The target was the reductase C-terminal domain-containing protein from Nocardia.

Target sequence: MKRLPTDTGARGEDIRTTEHDGITATWFARDGVIRVVGVRDTDDAETLFDGAPSLGECFDRMPRKLWDRVRFQHRDERVSEGARSPN

Starting nanobody, numbered sequentially along the chain: QVQLQESGGGLVQPGGSLRLSCAASGSTSSIYAMGWYRQTPGNQRELVATIYVDGFKKYADSLKGRFTISRENAENTVYLQMNSLKPEDTAIYYCKYVQVLPSFNLKDYWGQGTQVTVSS

This is the structural model for those sequences.
């Protein structure tokens, strides 16, 4: 999994990607909710979701293992961010 | 709001090379993708190349191998290296920036276009 460098000044969102078995989800977290922008596969098929539905709303819209990896990546990043944020 | 500054277009002989640049400025956080499209008179804009936030690259099938898209992460700048140019590559090349808005919708931003002319 690759973490996008996100600091280019004043920030609104940190866009993340998660890949499993050639399929990539693009997502971000806002107010504690994972929002999914789209899903893309290696055959260049791309599905973009209007209004960036929550991960829960996407349960049936991506492979289960990819869905799980998005959730776990978010959890792991929150733990890492807390450990690195002194105040 | 995102502003796009394109450069690098011009006149070149067949077989030559050009490098297009597009610098994004303004509220550039939350990028989904940047890319290049081109348009000839009487036709719709067609994809040339896209680079996604994770670095994945997509090219129009007919241009694969001759054109290369790349990005400078620290500067929000994408490049299109165009090699082995042919007269049919003559077009206006537009930069596209795709942003995820606070409303969670995607918004496309377009540059003004830069002319590429391949002629003897």
């Amino acid at each position: 999994m690759k973490r996008l460098p996100t600091d280019t000044g004043a920030r609104g969102e940190d866009i993340r990607t998660t890949e499993h078995d050639g399929i990539t989800a693009t997502w971000f977290a806002r107010d504690g909710v994972i929002r999914v922008v789209g899903v893309r596969d290696t055959d260049d098929a791309e599905t973009l979701f209007d209004g960036a539905p929550s991960l829960g709303e996407c349960f049936d819209r991506m492979p289960r293992k990819l869905w799980d990896r998005v959730r776990f990546q978010h959890r792991d990043e929150r733990v890492s961010e807390g450990a690195r944020s002194p105040n | 709001q995102v502003q796009l500054q394109e450069s690098g277009g011009g006149l070149v002989q067949p077989g030559g090379s050009l490098r297009l640049s597009c610098a994004a400025s303004g509220s550039t956080s939350s990028i989904y993708a940047m890319g290049w499209y081109r348009q000839t008179p009487g036709n719709q804009r067609e994809l040339v190349a896209t680079i996604y936030v994770d670095g994945f690259k997509k090219y129009a099938d007919s241009l694969k191998g001759r054109f290369t898209i790349s990005r400078e992460n620290a500067e929000n700048t994408v490049y299109l290296q165009m090699n082995s140019l042919k007269p049919e590559d003559t077009a206006i090349y537009y930069c596209k920036y795709v942003q995820v808005l606070p409303s969670f919708n995607l918004k496309d931003y377009w540059g003004q276009g830069t002319q590429v002319t391949v002629s003897s």

All structures and effects on binding were computed predictions, not measurements.

Mutant 1 carried K58P in the binder's CDR2, where the lysine rested against target D44. The edit was predicted to weaken binding, so the starting design remained the current lead. No reliable binding pose emerged. Proline probably gave up the lysine's reach toward the acidic residue and may also have strained the backbone.

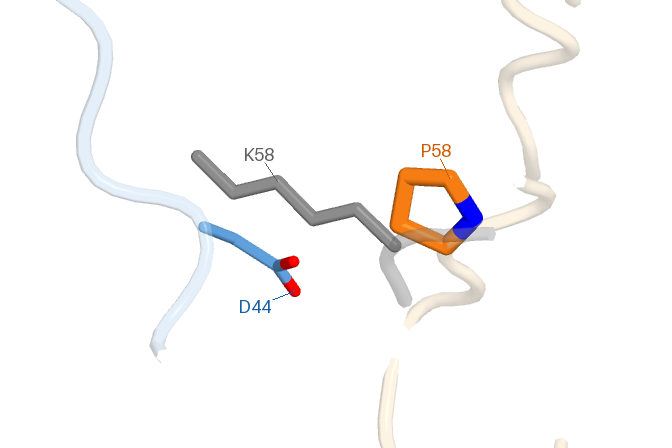
K58P near target D44, with the old side chain in gray, the new one in orange and the target in blue. Each close-up shows one of several predicted models, with close polar atoms joined by dashes; the text follows the consensus of the predictions, so the two can differ.

Mutant 2 combined F56D in CDR2 with L101Q in CDR3. F56 lay against target R40, while L101 had no consistent partner. The pair was predicted to strengthen binding and became the current lead. The binder shifted, D56 formed a salt bridge with target R40, and Q101 still made no lasting contact. Charge pairing was a plausible contributor, although neither edit was tested alone.

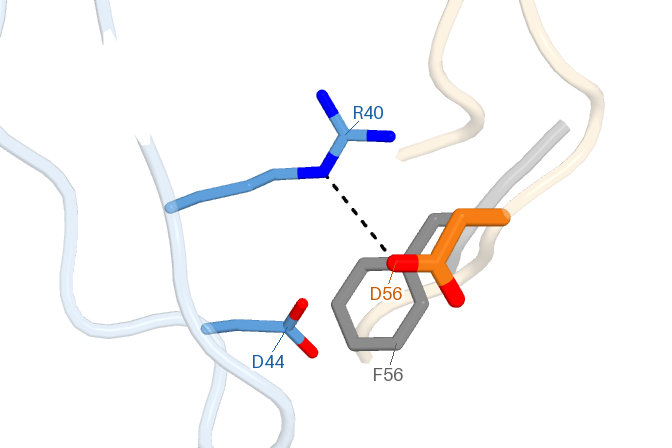
F56D beside target R40 and D44.

Mutant 3 made the CDR1 edit S30N at a serine that leaned on target I15. Predicted binding weakened sharply, and the edit was dropped. The binder could not be placed with confidence. The larger amide may have fitted poorly with the loops as they then stood.

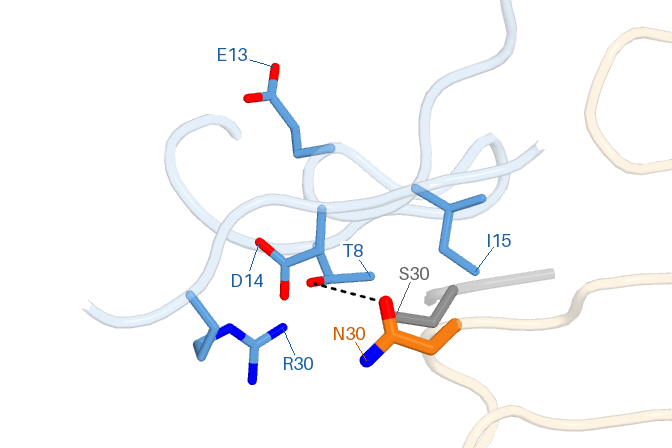
S30N with target T8, E13, D14, I15 and R30.

Mutant 4 carried T28S in CDR1, where the threonine only grazed target A10. This was predicted to weaken binding greatly, and the current lead stood. No dependable pose was found, and so faint a contact did not explain the cost of removing a methyl group.

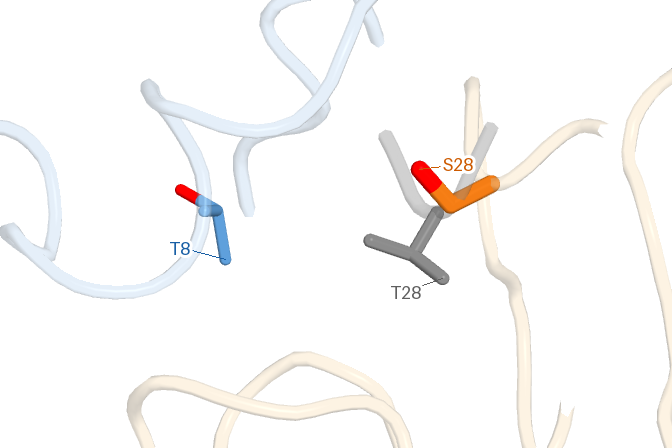
T28S near target T8.

Mutant 5 paired Y32H in CDR1 with D54G in CDR2. Y32 sat against target T26, V37, E46 and L48 and hydrogen-bonded to E46; D54 touched target T17 and formed a salt bridge with target R40. Binding was predicted to be much weaker, and neither edit was kept. The pose became uncertain. Histidine would cover less of the largely nonpolar patch, and glycine could not pair with arginine, so either loss may have mattered.

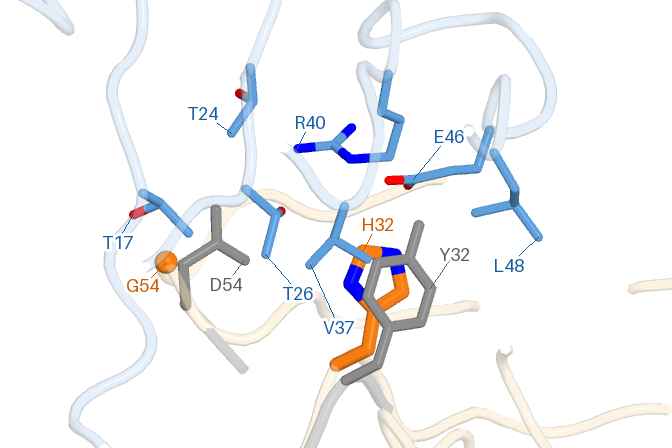
Y32H and D54G among target T17, T26, V37, R40, E46 and L48.

Mutant 6 introduced K57L at a CDR2 position with no persistent target contact. It was predicted to weaken binding severely and was set aside. No convincing pose remained, a result the contacts did not account for.

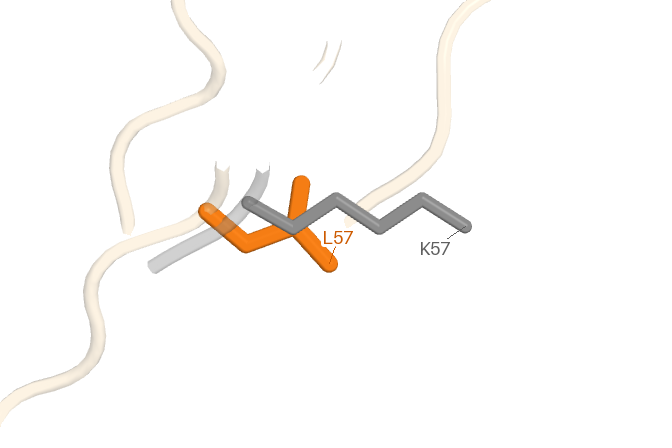
K57L, with no target residue close enough to be drawn.

Mutant 7 combined S30N and D56G, replacing the serine against target I15 and the aspartate paired with target R40. Predicted binding weakened, leaving the current lead in place. In a shifted pose, N30 hydrogen-bonded to target E13 and touched both E13 and I15, while G56 scarcely reached R40. Losing the salt bridge may have contributed, though the pair fared less badly than S30N alone.

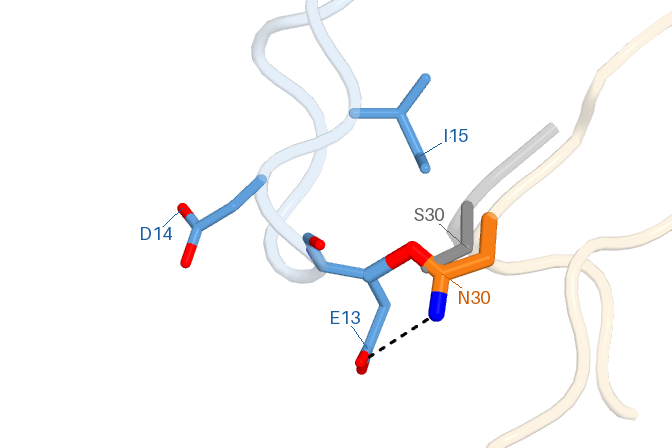
S30N beside target E13, D14 and I15.

Mutant 8 carried T28V in CDR1 and N105Q in CDR3, where the old residues brushed target A10 and G51, respectively. Together they were predicted to weaken binding greatly, and both were discarded. The modelled complex was unreliable, and those marginal contacts offered no clear explanation.

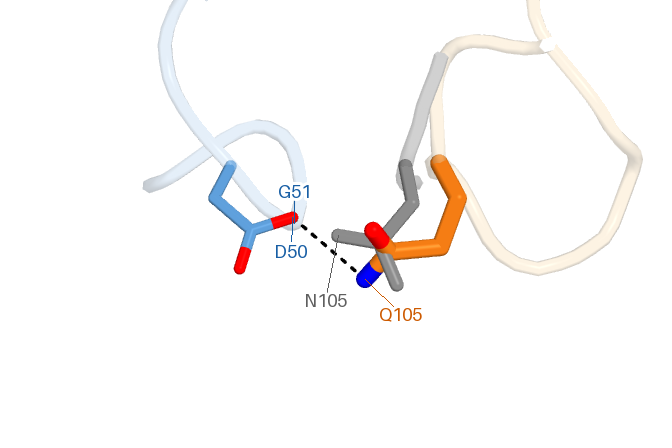
N105Q near target D50 and G51.

Mutant 9 brought together S30N, A33R and M34R in CDR1 and F104N in CDR3. S30 touched target I15, A33 and M34 had no regular partners, and F104 lay against target F28, R30, R35, G51 and A52. The set was predicted to strengthen binding, and all four edits entered the current lead.

The pose moved. N30 hydrogen-bonded to the backbone of target G12, D14 and I15, and through its own backbone to target E13. R33 formed a salt bridge with target E46, while R34 found no stable contact. N104 stayed against target F28 and R35 and hydrogen-bonded to target R30, as did the backbones of binder Q101 and P102. Binder V100 lost its contact with target V37. The added polar pairings probably helped, but no single edit could be credited. Given its earlier results, N30 seemed to depend on the accompanying edits.

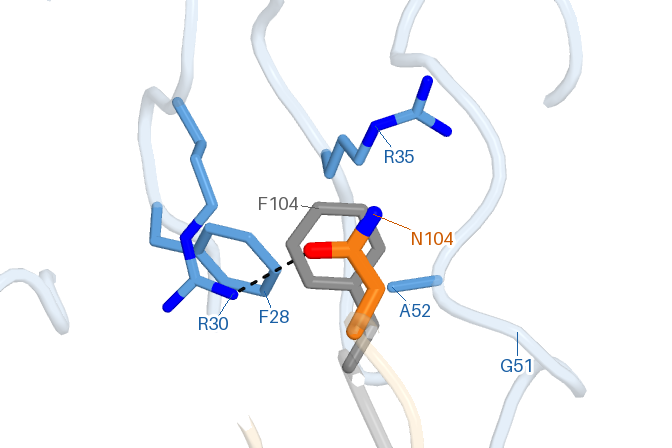
F104N among target F28, R30, R35, G51 and A52.

Mutant 10 made the CDR3 edit V100F, where valine nestled against target I15 and F28. A large weakening of binding was predicted, so valine stayed. F100 touched target F28, V37 and A52, and binder N104 gained contact with target G51 and A52. However, binder N30 lost its hydrogen bonds to target E13 and D14 and its packing against I15. The bulky ring apparently gained CDR3 contacts at the expense of the CDR1 network.

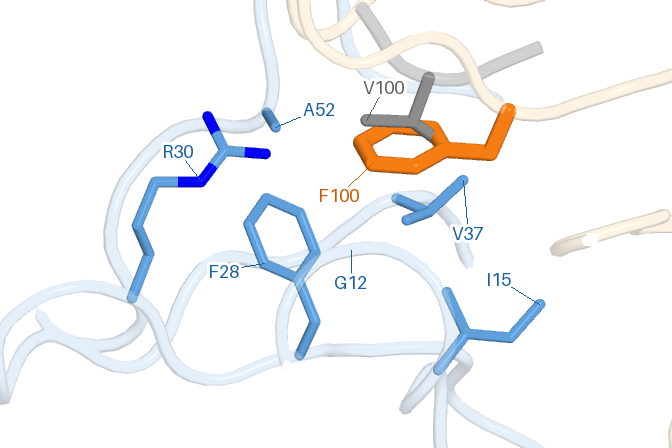
V100F with target G12, I15, F28, R30, V37 and A52.

Mutant 11 paired Y52E in CDR2 with S103N in CDR3. Y52 lay against target R40 and E46 and hydrogen-bonded to E46, whereas S103 only skimmed target R30. The edits were predicted to weaken binding substantially and were not retained. No trustworthy pose resulted. Replacing an aromatic hydrogen-bond donor with a negative charge beside target E46 was a likely problem, although S103N could have contributed.

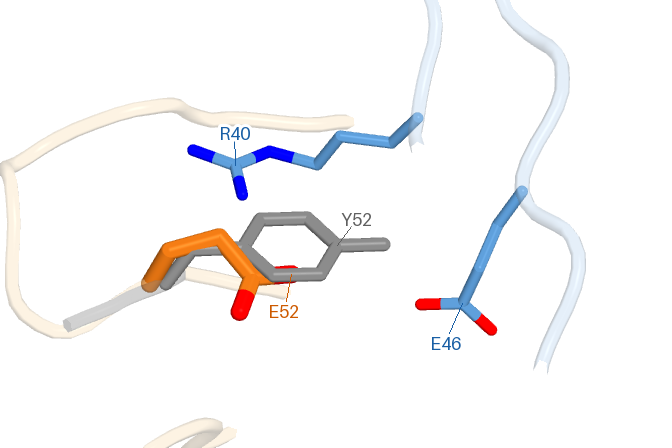
Y52E overlaid on the earlier design's pose, beside target R40 and E46.

Mutant 12 carried S29R, Y32G, P102L and L106V. S29 grazed target E13, and Y32 covered target T26, V37 and L48 while hydrogen-bonding to E46. The P102 backbone bonded to target R30, and L106 rested on target V37 and L48. Predicted binding fell steeply, and the current lead was unchanged. The binder's placement was unresolved. Shrinking both Y32 and L106 may have uncovered their shared hydrophobic patch, but the four effects could not be separated.

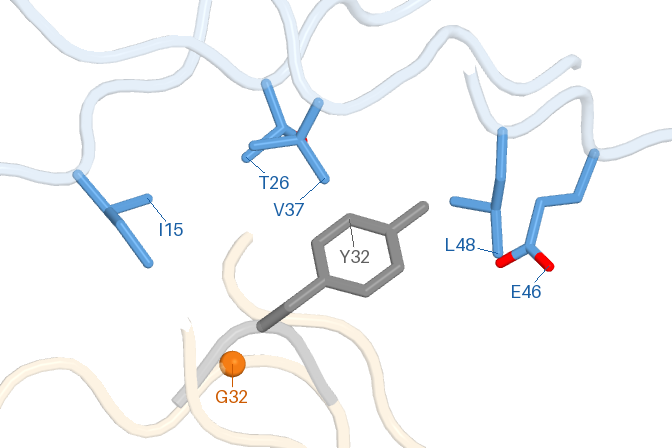
Y32G overlaid on the earlier design's pose, with target I15, T26, V37, E46 and L48.

Mutant 13 combined N30Y, K58D, P102Y and L106Y. N30 bonded along target G12 to I15, K58 to the backbone of target D44, and the P102 backbone to target R30; L106 touched target V37 and L48. This set was predicted to weaken binding greatly and was dropped. It gave no credible pose. Three new tyrosines may have crowded the interface, and D58 may have repelled target D44.

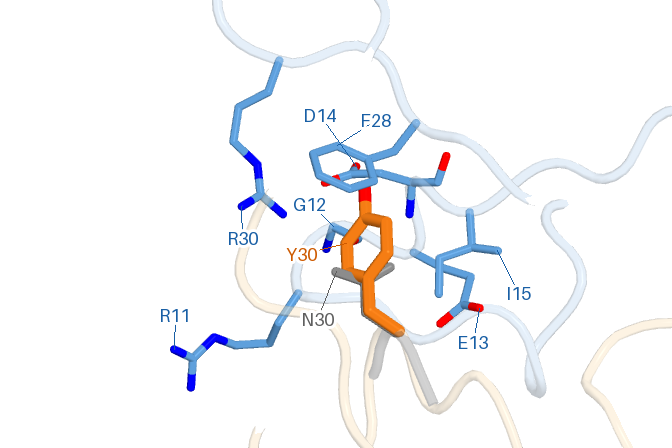
N30Y overlaid on the earlier design's pose, with target R11 through I15, F28 and R30.

Mutant 14 made the single edit D56Y at the aspartate that formed a salt bridge with target R40. It was predicted to strengthen binding and was carried into the current lead. Y56 lay against target R40 and D44 and hydrogen-bonded to D44. A negative charge was evidently not required here. Tyrosine probably suited the mixed charges by offering a ring to the arginine and a hydroxyl to the aspartate.

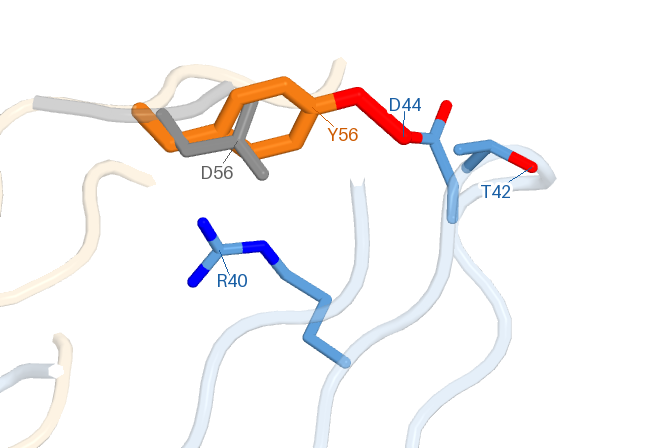
D56Y beside target R40, T42 and D44.

Mutant 15 carried T28I, at a threonine that now lightly touched target E13. Binding was predicted to weaken, and threonine was retained. I28 had no sustained target contact, although binder V100 regained target V37. These small changes did not explain the outcome; threonine may instead have helped shape CDR1.

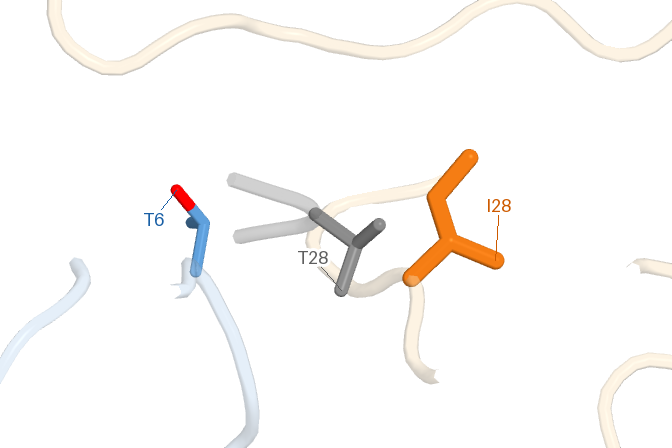
T28I near target T6.

Mutant 16 paired Y32L with R33V. Y32 covered target T26, V37 and L48, and R33 held the salt bridge to target E46. The prediction was for much weaker binding, so neither edit was kept. L32 touched the same patch, but V33 lost the salt bridge and binder N30 lost hydrogen bonds to target E13 and D14. Binder V100 picked up target V37, and binder N104 gained packing and a backbone hydrogen bond with target G51. As with V100F, gains in CDR3 seemed unable to offset losses in CDR1.

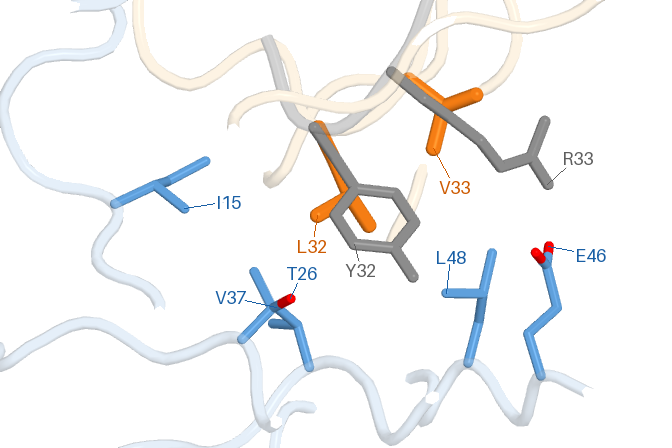
Y32L and R33V among target I15, T26, V37, E46 and L48.

The best design overall was mutant 14, which differed from the start by S30N, A33R, M34R, F56Y, L101Q and F104N. Its modelled interface was confident, and it was predicted to bind far more strongly than the starting nanobody.

Final sequence: QVQLQESGGGLVQPGGSLRLSCAASGSTSNIYRRGWYRQTPGNQRELVATIYVDGYKKYADSLKGRFTISRENAENTVYLQMNSLKPEDTAIYYCKYVQVQPSNNLKDYWGQGTQVTVSS

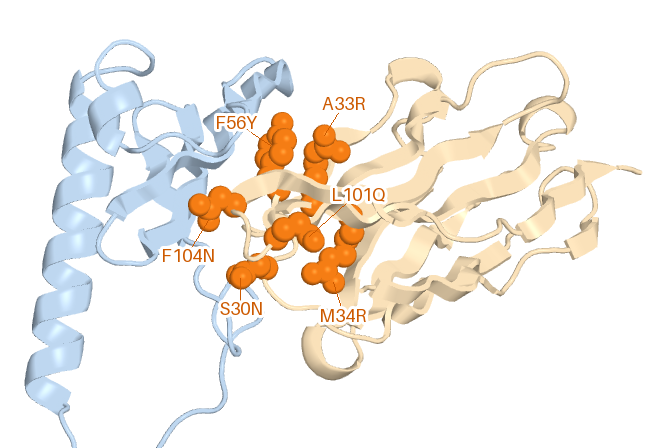
The whole final complex, with the target in pale blue, the binder in pale orange and side chains that differ from the start as orange spheres.

Against this target, the predictions favored hydrophobic packing surrounded by matched polar groups. Binder Y32 and L106 covered the strand surface around target V37 and L48, while a compact V100 fitted against target I15 and F28. At the charged patch, binder R33 paired with target E46 and binder D54 with target R40. Binder Y52 and Y56 lay against R40 while hydrogen-bonding to target E46 and D44, respectively, and binder K58 also held D44. Binder N30 gripped the backbone of the target loop around D14, though it was favored only alongside the edits at 33, 34 and 104. Binder N104 and the backbones of Q101 and P102 engaged target R30, and framework R71 and N73 reached target D7.

The predictions disfavored a bulky ring at binder position 100, proline at 58, leucine at 57 and every replacement tried for T28, even though T28 and K57 had little contact with the target. They also went against combinations that shrank Y32, removed the salt bridges of R33 or D54, or placed acidic side chains at 52 or 58. Extra CDR3 packing was not favored when it came with a loss of CDR1 hydrogen bonds.